Scientist: The target is the bacterial tRNA threonylcarbamoyladenosine biosynthesis protein TsaE: MATFISHSPAETELLGERWGRDATRGLVIALSGDLGAGKTQLVKGVARGLGVTVRVHSPTFTLVNEYGGGRLKLFHLDLYRLETAAQIHSAGIEEFLQPDGVAVIEWAERLEDGGWKMEDGKVRKVRINIISETERRIDYEDFGV

The starting design is a 63-residue minibinder: QKYGYPLTEKQLKDYYADFEIYFFRHGNDKEGAEEYIRSLLSPEAFEQFKEYFEAAAEEDANR

Modelled complex:
Amino acid sequence: MATFISHSPAETELLGERWGRDATRGLVIALSGDLGAGKTQLVKGVARGLGVTVRVHSPTFTLVNEYGGGRLKLFHLDLYRLETAAQIHSAGIEEFLQPDGVAVIEWAERLEDGGWKMEDGKVRKVRINIISETERRIDYEDFGV
Amino acid sequence: QKYGYPLTEKQLKDYYADFEIYFFRHGNDKEGAEEYIRSLLSPEAFEQFKEYFEAAAEEDANR
Repeated sequence: MATFISHSPAETELLGERWGRDATRGLVIALSGDLGAGKTQLVKGVARGLGVTVRVHSPTFTLVNEYGGGRLKLFHLDLYRLETAAQIHSAGIEEFLQPDGVAVIEWAERLEDGGWKMEDGKVRKVRINIISETERRIDYEDFGV
Repeated sequence: QKYGYPLTEKQLKDYYADFEIYFFRHGNDKEGAEEYIRSLLSPEAFEQFKEYFEAAAEEDANR
């Protein structure tokens, strides 16, 4: 278990950038945390660290965005609006749990509600906690090396 | 009659999720996803869903 204290969106993005530079094929970054915690900012960092030049943004009604152009493909999933296990199962997203690239999943705790065991794959589980207006505590742990 | 009007908040959320799933499963076909949802709802319910959809999508774009 590791902890990073971020004092700004830029610091959160820099952490993501380090993770993107170091990522290997098959890594899933499973993000949890409340709205506004900085999950998308972290995703922007990961994209930058992978060398993705296309602008990463919060998707609208798009469950999965795929970004190329970096040293690995980036799959950005946002499960925010899939609130039930049935909805998660219907989406058929299990292929992104062993991605041909790097997957970053916002609201990833919803996958566990659907019965998927992410620890069997190469996973970085991340929790982002809001400490104050500018501060975030980012706790993370790697599984399935 | 398919589903009546007005839709509850839970129904609106569920139809939004159904839209996202259809969209993903059918090659990111926005028009197809819209028609799929339309086929499940009365005209009045579909208009309510469209208002909800646009507000929710705008909220997501501003995250």

How does it sit?

Colleague: The binder's first helix lays F23 and F24 against the target's F61 to V64 stretch, while D14, A17 and I21 meet the target helix around Q87. Binder Y16, F19, E20, F23, K30 and F53 surround target F61. Near the binder's C-terminus, E59 and D60 form salt bridges with target R81, and R63 forms one with target D78. All structures and binding effects here are computed, not measured.

Scientist: What happens with binder mutations F to W at position 19, E to F at 20 and F to W at 53?

Colleague: They are predicted to impair binding severely. All three original residues touch target F61, and the variant has no reliable placement. Three enlargements around one ring may overcrowd it.

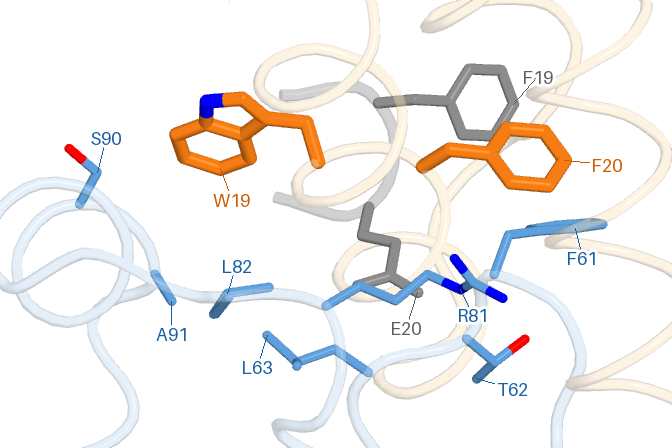
E to F at 20 and F to W at 19 on the earlier pose, with old side chains gray, new ones orange and target residues, including F61 and R81, blue. The close-ups each come from a single predicted structure, whose polar contacts are dashed; the text goes by what most predictions agree on, which may be fewer bonds.

Scientist: And D to M at position 60?

Colleague: Predicted affinity is far lower. D60 touches target T60 and pairs with target R81, whereas methionine yields no dependable pose. Losing the negative charge probably matters.

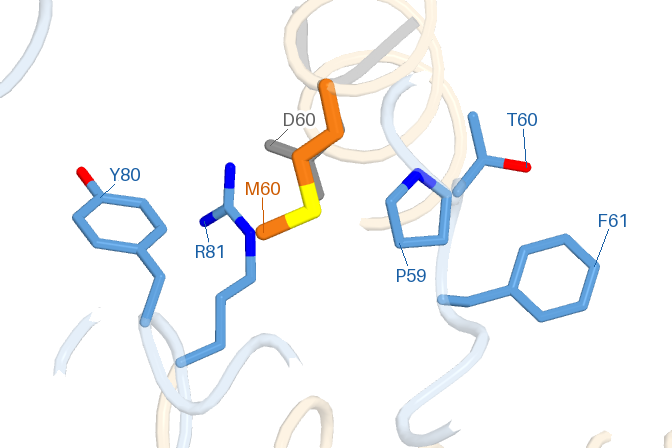
D to M at 60, overlaid on the earlier pose near target T60 and R81.

Scientist: What about D to L at position 14, E to Y at 20 and F to E at 23?

Colleague: That variant badly underperforms in silico and finds no convincing fit. Originally, D14 hydrogen-bonds to target Q87, E20 touches target F61 and R81, and F23 covers target F61 and T62. Any of the three mutations could be responsible.

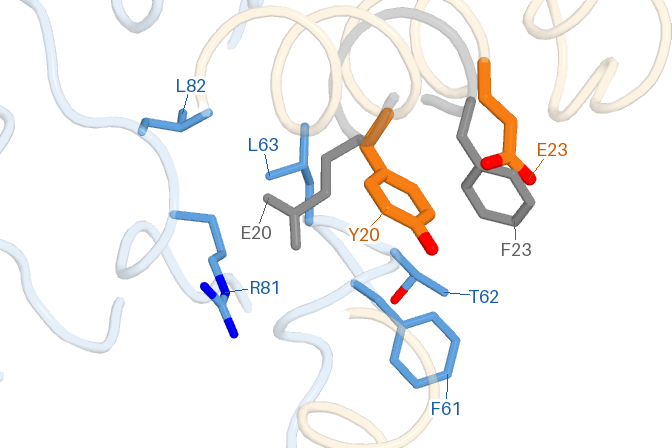
E to Y at 20 and F to E at 23, with target F61, T62 and R81.

Scientist: E to L at position 20?

Colleague: This is predicted to improve binding, and it becomes the working design. Leucine keeps the contacts with target F61 and R81, and plausibly suits the aromatic ring better than a carboxylate does. Binder R25, A57 and R63 gain contacts with target A91, F61 and Y80 respectively, while Y16 leaves F61.

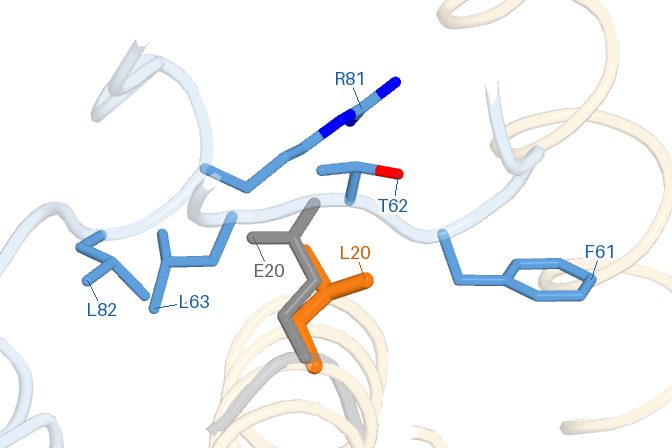
E to L at 20, with target F61, L63 and R81.

Scientist: How about R to V at position 25, Y to F at 52 and F to N at 53?

Colleague: The variant is much less likely to bind, by the model. V25 still touches target A91 but loses arginine's hydrogen bond to its backbone. F52 loses a faint contact with target R81, and N53 only grazes target F61. Their separate costs are unclear.

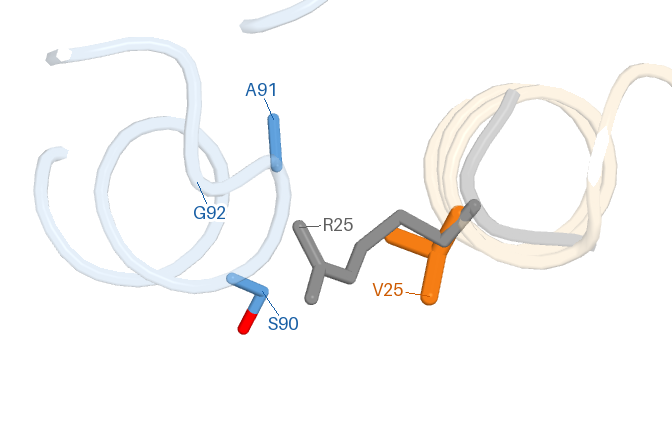
R to V at 25, with target S90, A91 and G92.

Scientist: And R to Y at position 63?

Colleague: It is predicted to diminish binding sharply. The binder's terminal arginine rests against target L35 and Y80 and pairs with D78. Tyrosine cannot form that salt bridge, which may explain why no credible complex emerges.

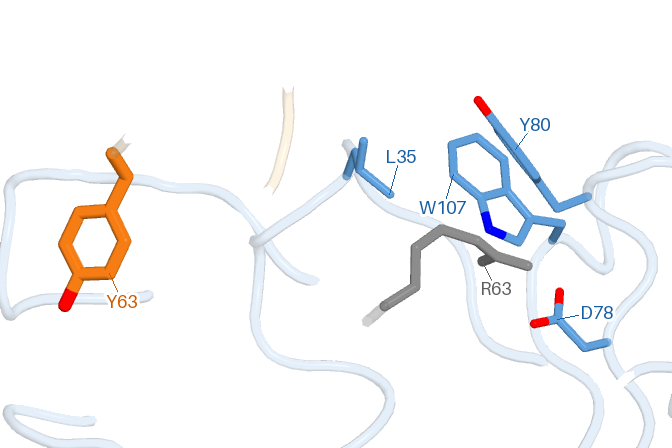
R to Y at 63, overlaid on the earlier pose near target L35, D78 and Y80.

Scientist: What of Y to F at position 15, S to T at 42 and F to Y at 49?

Colleague: Predicted affinity is higher, and all three join the working design. They sit in the binder's first helix, a loop and the third helix respectively. None steadily touches the target before or after, so contacts don't explain the gain.

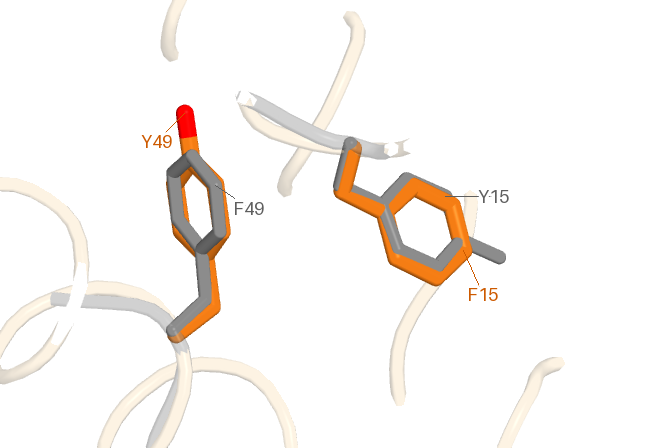
Y to F at 15 and F to Y at 49, with no target residue close enough to draw.

Scientist: F to L at position 24?

Colleague: Predicted affinity is about unchanged, so F24 stays. Leucine keeps the contacts with target L63 and V64 and trades F96 for A91. This greasy patch seems to accept either hydrophobic side chain.

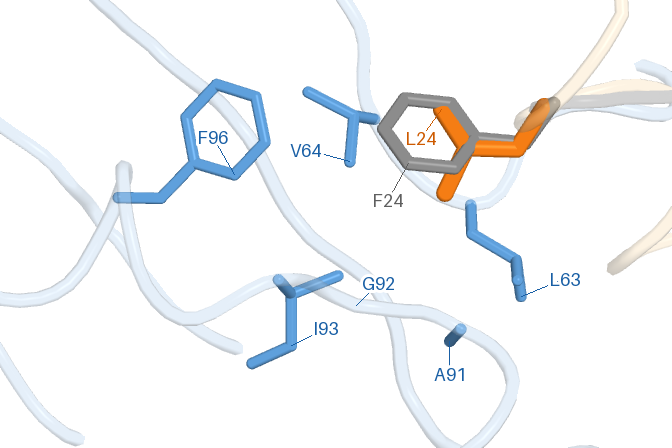
F to L at 24, with target L63, V64, A91 and F96.

Scientist: And F to M at position 53?

Colleague: It underperforms in silico. Methionine still reaches target F61, though binder D60 stops packing against target R81. A rigid aromatic ring may support F61 better than a flexible chain.

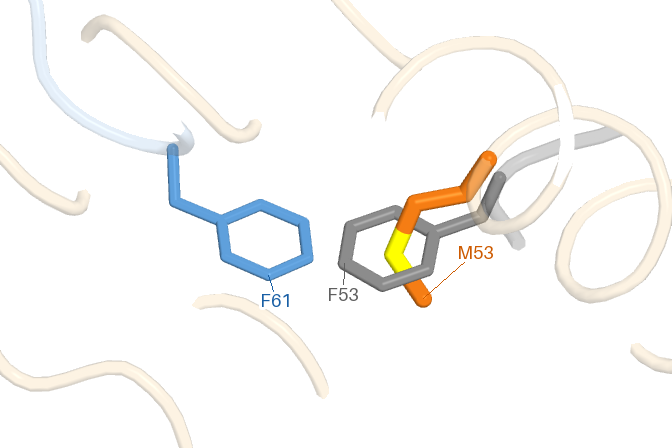
F to M at 53, with target F61.

Scientist: What about R to F at position 25, E to Y at 59 and D to F at 60?

Colleague: Together they are predicted to impair binding greatly, leaving no trustworthy pose. In the working design, R25 hydrogen-bonds to the backbone of target G92, and both acids pair with target R81. Losing these polar links is a likely cause.

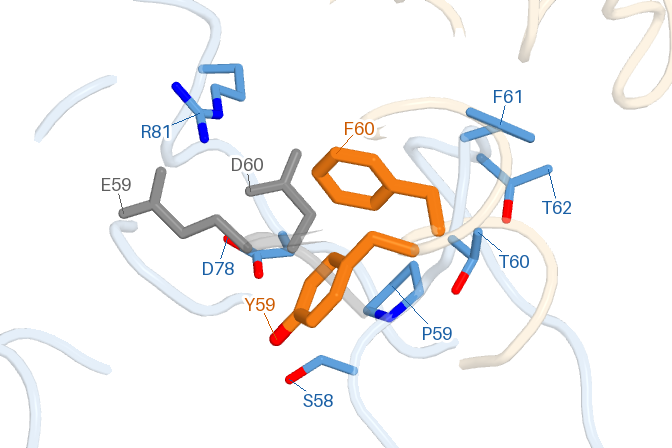
E to Y at 59 and D to F at 60, overlaid on the earlier pose near target T60 and R81.

Scientist: L to V at position 20?

Colleague: Predicted affinity is lower. Valine keeps target F61 and L63 but touches L82 instead of R81. Binder A57 leaves F61, D60 shifts its packing from R81 to target T60, and R25 gains a hydrogen bond to target A91's backbone. The shorter, beta-branched valine may suit this helical site less well.

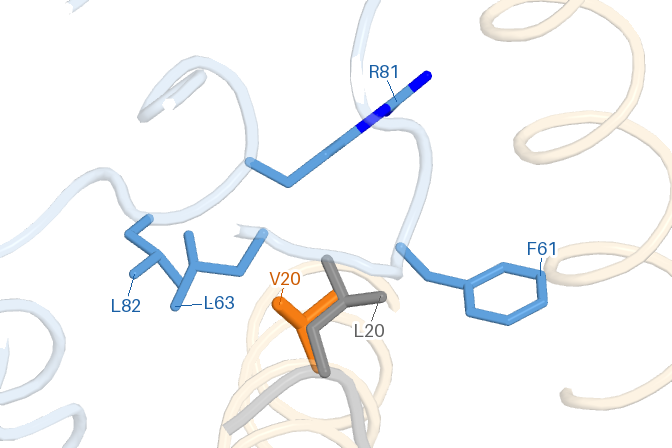
L to V at 20, with target F61, L63, R81 and L82.

Scientist: How does Y to E at position 16 fare?

Colleague: By the model, it is far less likely to bind. Y16 lies against target R81; glutamate keeps that contact, adds a salt bridge and touches target F61. However, binder F19 and K30 lose F61, and L20 loses R81. These losses may outweigh the extra charge pair and new contacts with target T60 and T62.

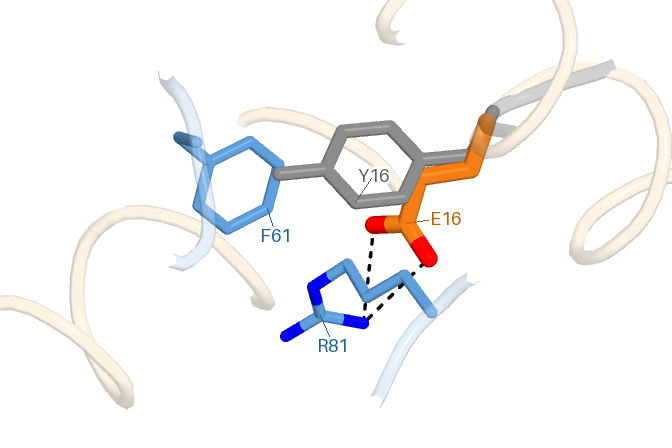
Y to E at 16, with target F61 and R81.

Scientist: And L to W at position 20, E to W at 59 and A to Q at 61?

Colleague: This variant underperforms heavily in silico and cannot be placed with confidence. L20 nestles among target F61, L63 and R81, E59 pairs with R81, and binder A61 merely brushes target T60. Added bulk and lost charge are both plausible causes.

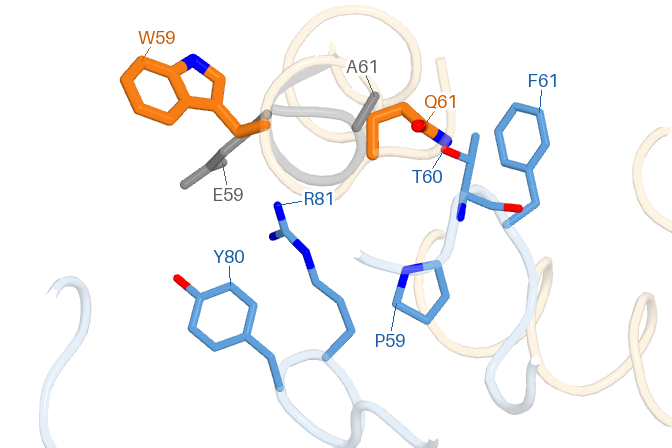
E to W at 59 and A to Q at 61, overlaid on the earlier pose near target T60 and R81.

Scientist: R to W at position 25?

Colleague: Predicted affinity is much lower. Like arginine, tryptophan touches target A91. It also lies against G92, and the backbone hydrogen bond moves from G92 to A91. Such similar contacts don't explain the drop.

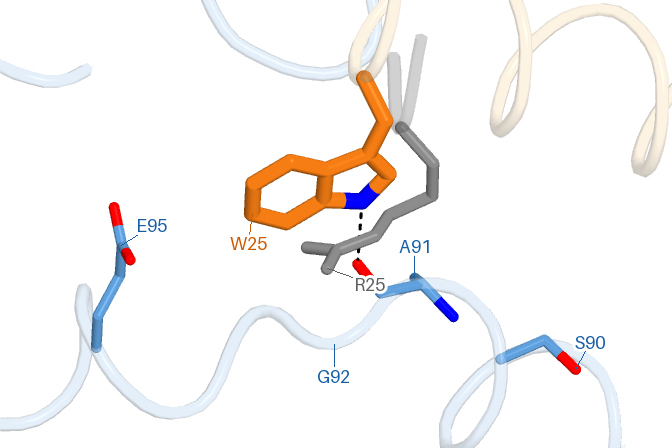
R to W at 25, with target A91, G92 and E95.

Scientist: And R to E at position 25?

Colleague: That is predicted to diminish binding drastically, with no settled pose. Glutamate is shorter, reverses the charge and cannot donate a hydrogen bond to the target backbone. The site may prefer arginine's combination of reach, donors and positive charge.

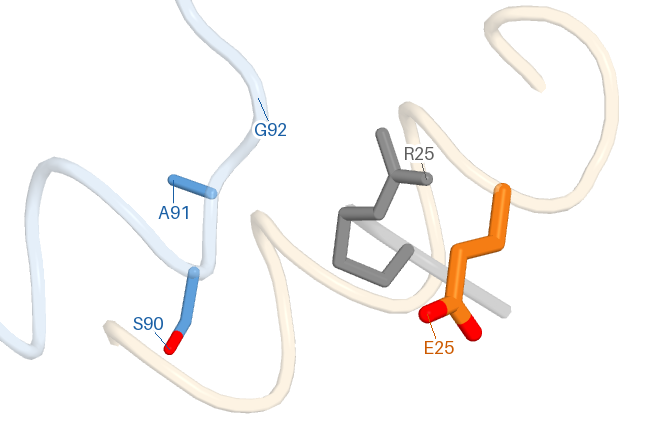
R to E at 25, with target S90, A91 and G92.

Scientist: What about Y to I at position 52?

Colleague: The model makes it far less likely to bind. Y52 only skims target R81; isoleucine has no steady target contact, and binder D60 no longer packs against R81. The tyrosine may help position the third helix, since its direct contact seems too small to explain the effect.

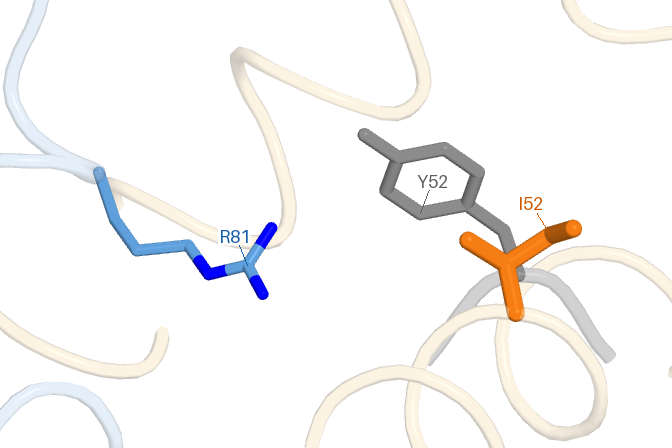
Y to I at 52, with target R81.

Scientist: K to M at position 50?

Colleague: It is predicted to boost binding and enters the working design. Neither residue steadily touches the target, so the effect is presumably indirect. Binder F24 gains target I93, D60 gains target T60, and R25 hydrogen-bonds to target A91's backbone. Meanwhile, binder K30 and R63 lose target F61 and Y80 respectively.

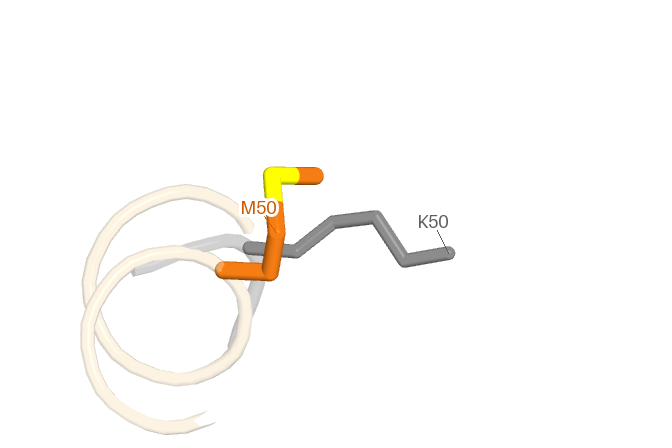
K to M at 50, with no target residue close enough to draw.

Scientist: Which design is best overall?

Colleague: The one carrying E to L at 20, Y to F at 15, S to T at 42, F to Y at 49 and K to M at 50. It far outperforms the start in silico, with a confidently predicted interface: QKYGYPLTEKQLKDFYADFLIYFFRHGNDKEGAEEYIRSLLTPEAFEQYMEYFEAAAEEDANR

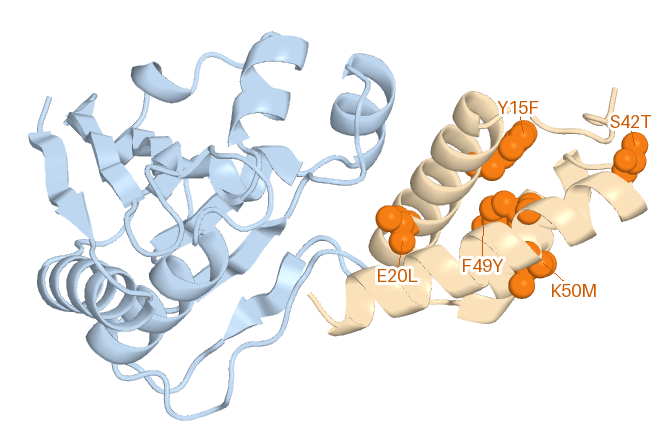
The final complex, with the target pale blue, the binder pale orange and side chains that differ from the start as orange spheres.

Scientist: So what does this target want from a binder?

Colleague: The predictions favor a hydrophobic collar around target F61, built from binder F19, L20, F23, F53 and A57. Leucine is preferred to glutamate or valine at 20, and phenylalanine to methionine at 53. Position 24 takes phenylalanine or leucine against target L63 and V64, while D14, A17 and I21 meet target Q87.

Around that core, they favor aspartate at 60 for target R81, with E59 alongside, arginine at 63 for target D78, and arginine at 25 for the target backbone at A91 and G92. They also favor tyrosines at 16 and 52 and, away from direct contact, methionine at 50. They argue against trading the charged anchors for hydrophobic residues or placing glutamate at 16 or 25. Aromatics at 20 also look risky, though those appear only alongside other mutations.